# Editing a minibinder against a bacterial C-methyltransferase domain-containing protein

A helical tyrosine, flanked by other aromatic side chains, marks the binding site on this target, a bacterial C-methyltransferase domain-containing protein (possibly a single domain of it). All structures here are computed, and designs are ranked by their predicted interfaces, not by measured affinity.

Target sequence: MANVSRLMYSRFQETLHYYHYTKDLLTAYLIKLYQQGEKTINIYGTGQLAEITYYAGIGTPLKLNAIISDDPSKEKFLGQQTISIENFLSQYSNYHNLSNQKIIILSTNNPERLTKEINKYKNISKNIKIINIESVLKTIT

Starting 66-residue binder: SRPLTDEERRELRARIAALRRKRDRIERSPAYKAAERRGPGRPSKAGHALFLTRQQIRDAQAELNQ

In silico complex, binder last:
Amino acid sequence: MANVSRLMYSRFQETLHYYHYTKDLLTAYLIKLYQQGEKTINIYGTGQLAEITYYAGIGTPLKLNAIISDDPSKEKFLGQQTISIENFLSQYSNYHNLSNQKIIILSTNNPERLTKEINKYKNISKNIKIINIESVLKTIT
Amino acid sequence: SRPLTDEERRELRARIAALRRKRDRIERSPAYKAAERRGPGRPSKAGHALFLTRQQIRDAQAELNQ
Repeated sequence: MANVSRLMYSRFQETLHYYHYTKDLLTAYLIKLYQQGEKTINIYGTGQLAEITYYAGIGTPLKLNAIISDDPSKEKFLGQQTISIENFLSQYSNYHNLSNQKIIILSTNNPERLTKEINKYKNISKNIKIINIESVLKTIT
Repeated sequence: SRPLTDEERRELRARIAALRRKRDRIERSPAYKAAERRGPGRPSKAGHALFLTRQQIRDAQAELNQ
């Protein structure tokens, strides 16, 4: 009984420690992205890494535009309305003055489904940059 | 958004299984055990990889269960 309570406490402390560590790493990365000239980001996903990425972005001058979710149970995330991949992409594809706009998507999930959907929108796909947050974290740690 | 197809569900289960194997490998690793002995005050590469792997399992399981 004491060993179970100690294990649960230790894992909780480890989780909290790495949550803040991950957030700080991503904040520094996003500041560099802003310094490189980017102004606006979007987040793909609604899991815990998406939450960490959201709060990292709040600590920067970047504007968070959309939270993109494939999960029908996640119509809201962190008090904000989510948008489906399809609806997000179509808003840029359907309007001529938006179709040349550079789009930054921070992917916090496996981007396989996101990539498949992007490929359906050839007129804007070249303007979309996907940044895989897991890959970023591997590189800077 | 739409329900996952049977093929997508199979792929997700395979991904979860692979992530669980990765979690177990990290937990057994000498690098993680050494970091655990030092305590929580300093982040380690192994500890961070374990944290991220656990989050990926949680998120993938939630997706499968929707």

That tyrosine is the target's Y18, contacted by the binder's loop residues P43 and S44 and by H48 and F51 of its third helix. Each round modifies the template, the best design so far. Edited residues always belong to the binder, and the partners they contact to the target.

## 1. F51->I and Q55->L

In helix 3, F51 rests against Y18, Y19 and I52, while Q55 hydrogen-bonds to Q48. The variant ranks far worse and has no reliable pose. Isoleucine may fit the tyrosines less well than a ring does, but the edits cannot be separated.

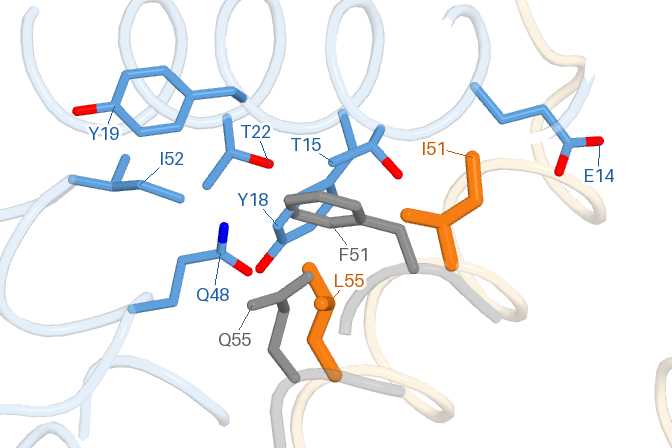
F51->I and Q55->L near Y18, Y19, Q48 and I52, with old side chains gray, new ones orange and target residues blue. The close-ups each come from a single predicted structure, whose polar contacts are dashed; the discussion ignores those that don't recur across predictions.

## 2. F51->M and Q66->R

F51 lies on the aromatic patch, and terminal Q66 only grazes D71. This pair ranks far worse. The binder cannot be placed with confidence, perhaps because flexible methionine lacks phenylalanine's flat face.

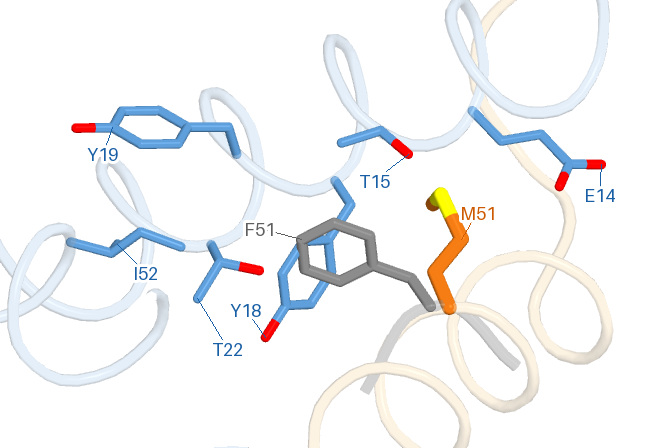
F51->M beside target Y18, Y19 and I52.

## 3. P40->Y and P43->W

Of these loop prolines, P40 has no consistent partner and P43 touches H17, Y18 and Y21. The result ranks far worse, with no dependable pose. Large rings may crowd the site or cost the loop its rigidity.

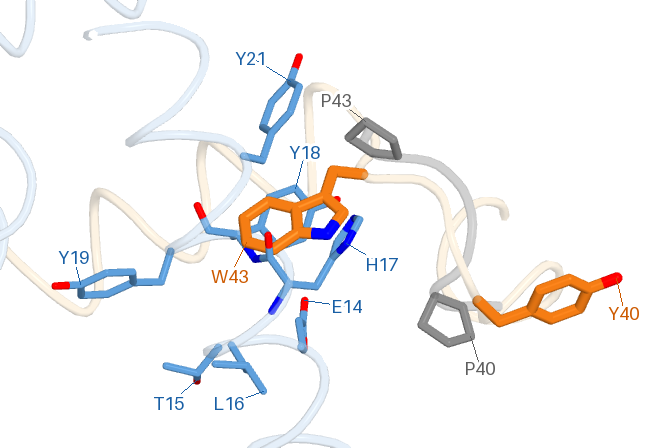
P40->Y and P43->W overlaid on the template's pose, near target H17, Y18 and Y21.

## 4. L50->F and L52->T

In helix 3, L50 makes no lasting contact and L52 meets L137. The design ranks far worse. Its placement is uncertain; threonine, smaller and more polar, may cover the target leucine poorly.

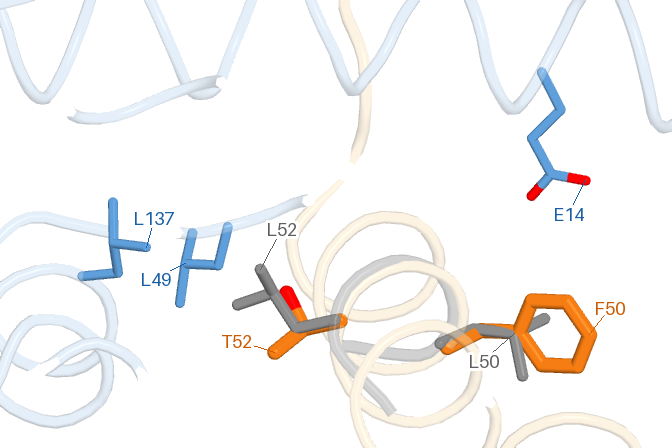
L50->F and L52->T overlaid on the template's pose, with target E14, L49 and L137.

## 5. L4->F and L52->E

Loop residue L4 brushes R113, while L52 lies against L137. Together the edits rank far worse. No clear pose emerges, plausibly because a carboxylate is costly beside a hydrophobic side chain.

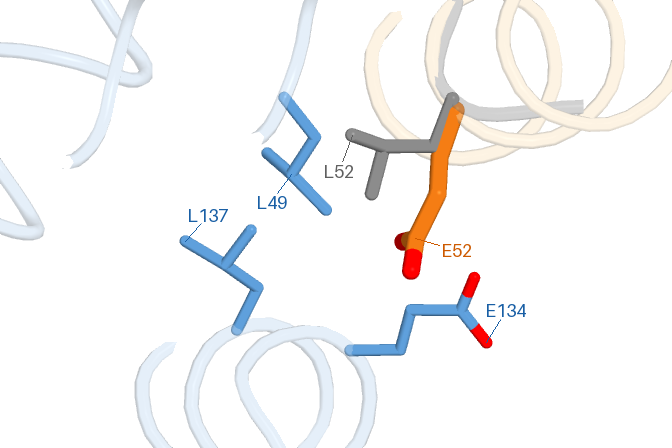
L52->E overlaid on the template's pose, near target L49, E134 and L137.

## 6. R15->L and E27->Y

In helix 1, R15 lightly touches N110 and E134, and E27 has no regular partner. The variant ranks far worse and lacks a trustworthy pose. These sparse contacts do not explain the drop.

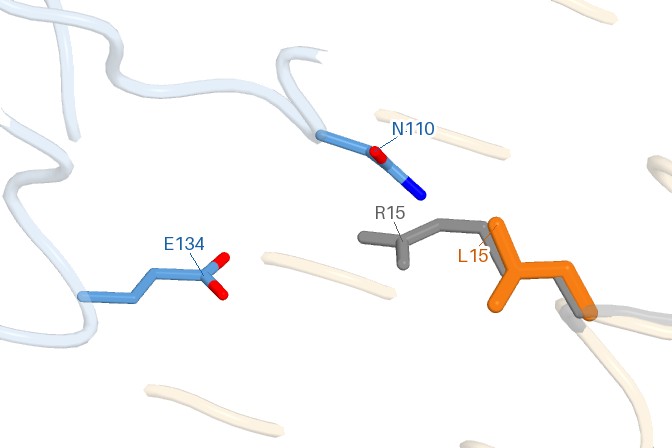
R15->L overlaid on the template's pose, near target N110 and E134.

## 7. F51->L and R58->F

F51 contacts Y18, Y19 and I52; further along helix 3, R58 hydrogen-bonds to Q48. This combination ranks far worse, leaving the pose unresolved. Losing the ring at 51, the hydrogen-bond donor at 58, or both could be responsible.

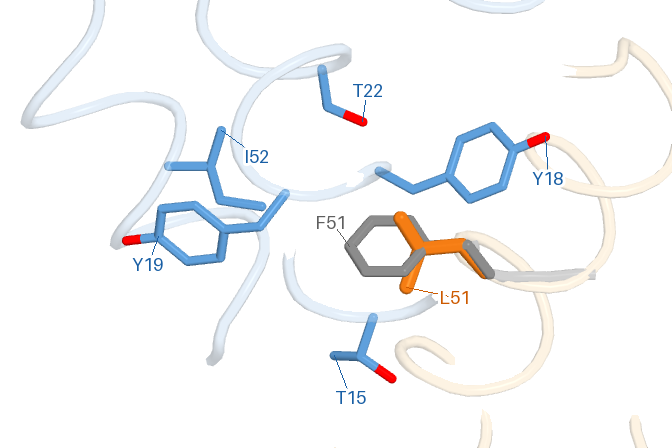
F51->L overlaid on the template's pose, beside target Y18, Y19 and I52.

## 8. L52->K and R58->H

The edits replace L52, which touches L137, and R58, which bonds to Q48. The design ranks far worse. No pose is convincing; lysine's charge may suit the leucine contact badly, and histidine may fall short of Q48.

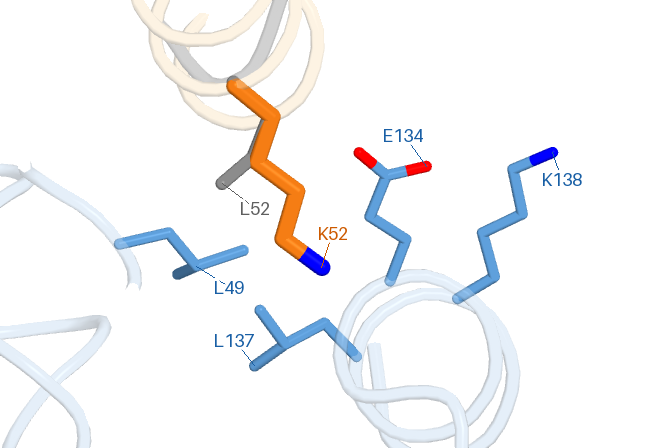
L52->K overlaid on the template's pose, near target L49, L137 and K138.

## 9. R42->E and L52->E

Loop residue R42 skims H17 and Y18, and L52 sits on L137. The variant ranks far worse, without a reliable placement. Sharing L52->E with round 5 casts suspicion on that edit, though it is never tested alone.

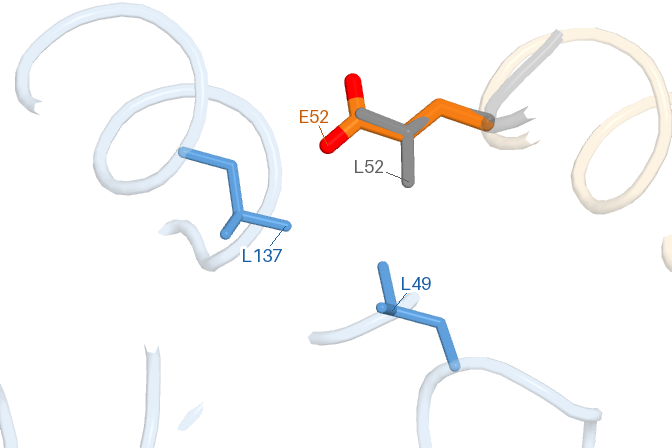
L52->E overlaid on the template's pose, beside target L49 and L137.

## 10. D59->Q and Q66->Y

D59 in helix 3 lies against G47, and Q66 just reaches D71. The pair ranks worse. Q59 now contacts N109 and Y66 meets P72. Although some contacts form elsewhere, binder R58 loses its bond to Q48 and binder Q56 its packing against E134, suggesting that helix 3 sits less well.

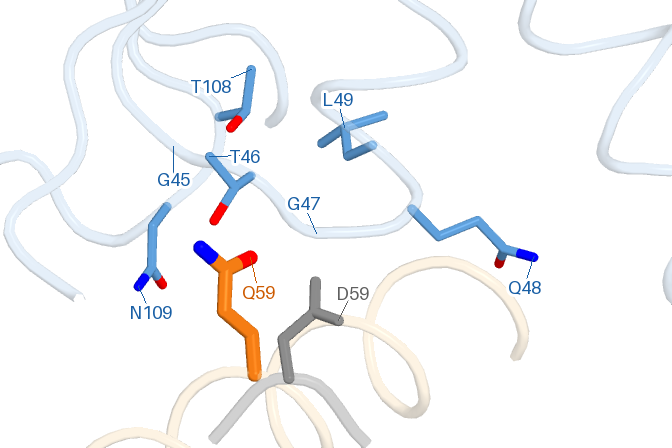
D59->Q among target G47, Q48, L49 and N109.

## 11. F51->S and R54->K

F51 covers the aromatic patch, while R54 in the same helix lies near the like-charged R11. This design ranks far worse and has no credible pose. Lysine preserves the charge, so shrinking the ring to a small polar group is the likelier cause.

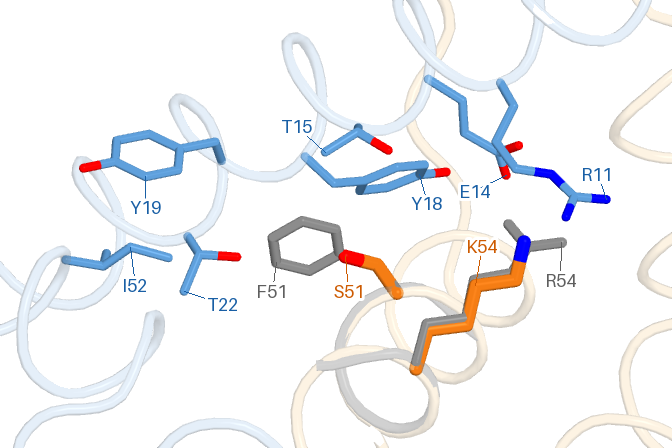
F51->S and R54->K overlaid on the template's pose, near target R11, Y18, Y19 and I52.

## 12. Q56->M and E63->D

In helix 3, Q56 touches and hydrogen-bonds to E134, while E63 has no stable partner. The variant ranks far better, and both edits enter the template.

M56 lies against L49 as well as E134, and D63 hydrogen-bonds to N109. Binder E11 and E36 gain salt bridges to K116 and R11, respectively, though E36 also nears the like-charged E14 and some contacts around the tyrosines lapse. Methionine plausibly suits the hydrophobic L49, and the shorter acid may align better with N109; neither can be credited alone.

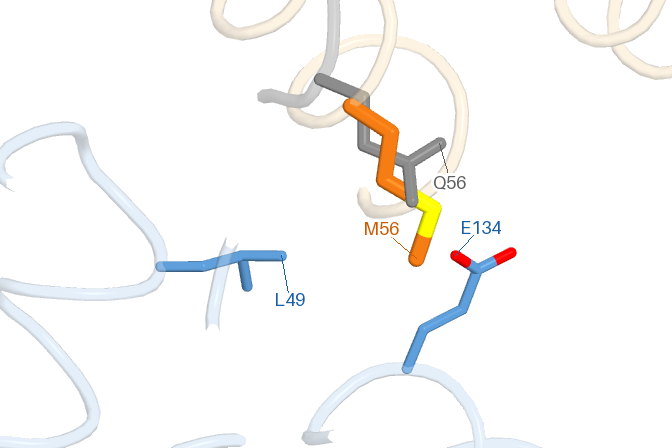
Q56->M with target L49 and E134.

## 13. R2->K and P43->T

In the new template, loop residue R2 forms a salt bridge with E117 and a backbone hydrogen bond to R113, near the positive charges of R113 and K120. P43 touches H17 and Y18. The design ranks about the same, so the template stays.

K2 keeps the backbone bond but sheds both the bridge and the repulsion with R113, changes that may cancel. T43 retains proline's partners, and binder F51 regains I52.

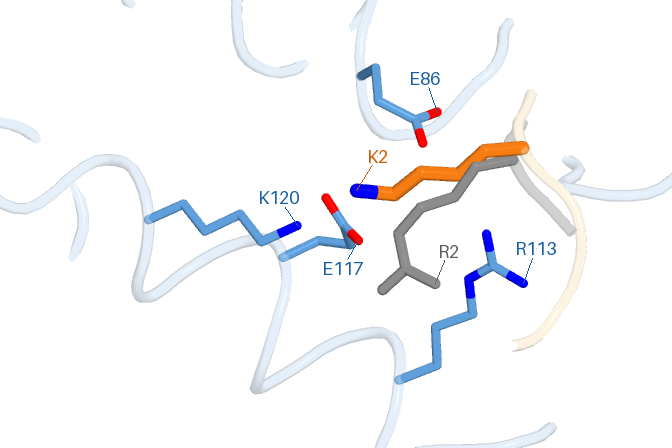
R2->K near target R113, E117 and K120.

## 14. P40->E and G41->A

In the loop, P40 now rests on L7, S10 and R11, and the G41 backbone hydrogen-bonds to E14. These edits rank worse. E40 gives up that packing and sits near the negative E14, while A41 has no persistent contact. Charge repulsion and an altered loop shape probably outweigh the contacts recovered around the tyrosines.

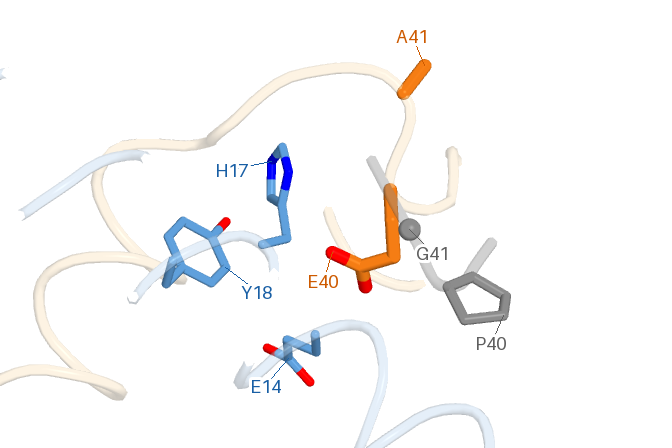
P40->E and G41->A near target E14, H17 and Y18, with the old binder overlaid on the new pose.

## 15. L4->F and E36->R

L4 lies against R113, and E36 in helix 2 pairs with R11 but is close to E14. The variant ranks better and becomes the template.

F4 touches both N110 and R113. R36 forms a salt bridge with E14 and a hydrogen bond to S10, and binder E8 gains a bridge to R113, although the G41 backbone of the binder releases E14. Turning repulsion from E14 into attraction may help, as may the broader ring at position 4.

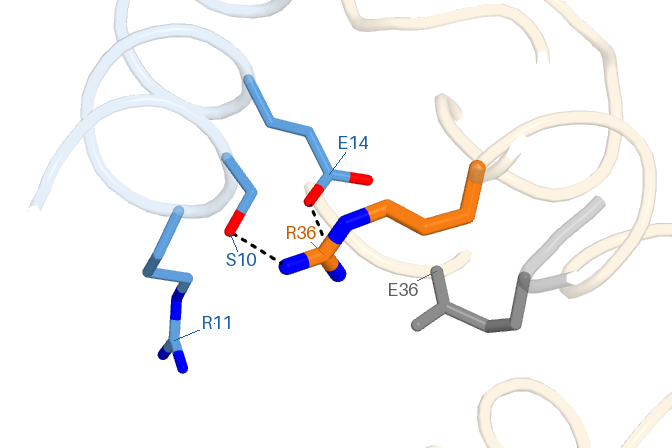
E36->R with target S10, R11 and E14.

## 16. F4->Y and Q55->I

F4 contacts N110 and R113, and Q55 leans on Q48. The result ranks better, so both edits carry forward.

Y4 keeps only R113, whereas I55 reaches L49 in addition to Q48. Binder E11 recovers its bridge to K116, lost in round 15. Added hydrophobic cover of L49 is a plausible reason, though I55 is not tested separately.

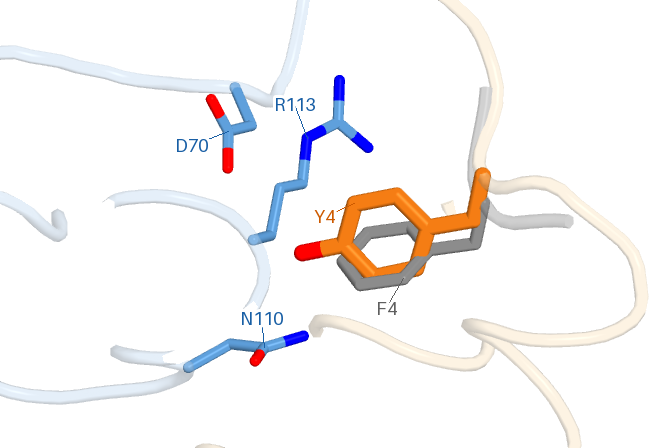
F4->Y near target D70, N110 and R113.

## 17. E8->K and H48->I

E8 in helix 1 pairs with R113. H48 nestles against Y18, Y21 and T141 and hydrogen-bonds to T22. The design ranks far worse.

The pose shifts, K8 finds no steady partner, and binder R2 loses its hold on R113. I48 keeps the packing but cannot bond to T22. Either the charge reversal or the missing hydrogen bond could underlie the drop.

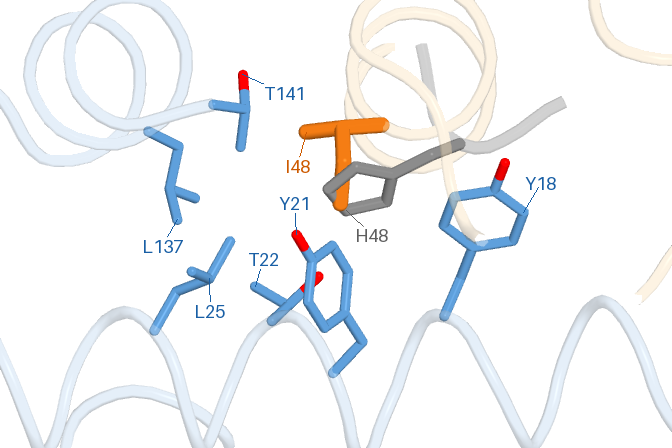
H48->I among target Y18, Y21, T22 and T141.

## 18. S1->A and R36->N

Terminal S1 makes only glancing contact with D70, S84, E86 and R113, and R36 bridges to E14 near the like-charged R11. The ranking is essentially unchanged, and neither edit is kept. A1 rests on D70, while N36 merely brushes R11. Removing an attraction and a repulsion together may even out.

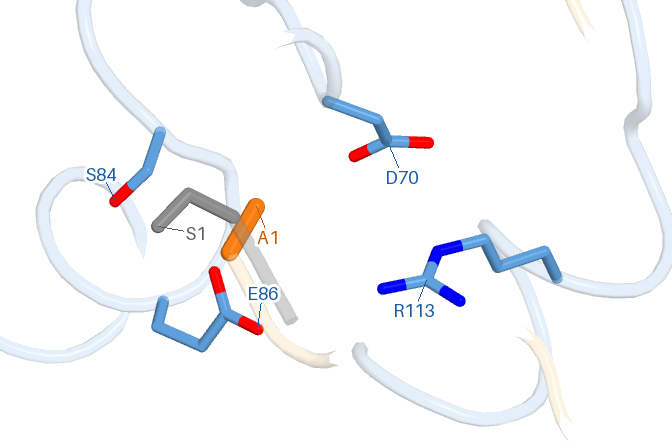
S1->A near target D70, S84, E86 and R113.

## The final design and what the target favors

The best design is the template from round 16, which ranks far better than the start and has a confidently predicted interface. It carries L4->Y, E36->R, Q55->I, Q56->M and E63->D.

Final sequence: SRPYTDEERRELRARIAALRRKRDRIERSPAYKAARRRGPGRPSKAGHALFLTRIMIRDAQADLNQ

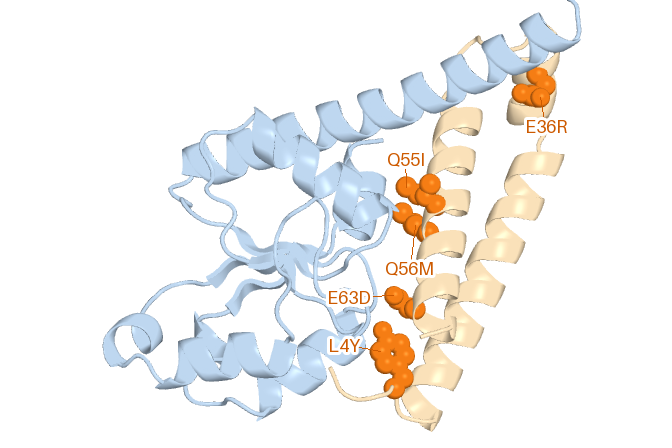
The final complex, with the target pale blue, the binder pale orange and side chains that differ from the start as orange spheres.

The predictions favor a core built on the binder's third helix: phenylalanine at 51 against target Y18 and Y19, leucine at 52 against L137, and histidine at 48, which both packs and hydrogen-bonds to T22. Every variant that changes one of these ranks far worse, although each also carries a second edit.

Further along, they favor hydrophobic side chains at binder positions 55 and 56, near target L49, followed by polar anchors. Binder R58 bonds to Q48, D59 to the backbone of Q48 and L49, and D63 to N109. At the rim, the preferred design sets an aromatic residue at position 4 against R113 and matches charges, pairing binder R2, E8, E11, R15 and R36 with target E117, R113, K116, E134 and E14, respectively. The bridges from positions 2 and 36 appear dispensable.

The predictions argue against non-aromatic residues at binder position 51, polar or charged ones at 52, and bulky rings replacing both prolines at 40 and 43. They also disfavor the variants that put an acid at 40, near target E14, or a positive charge at 8, where glutamate pairs with target R113.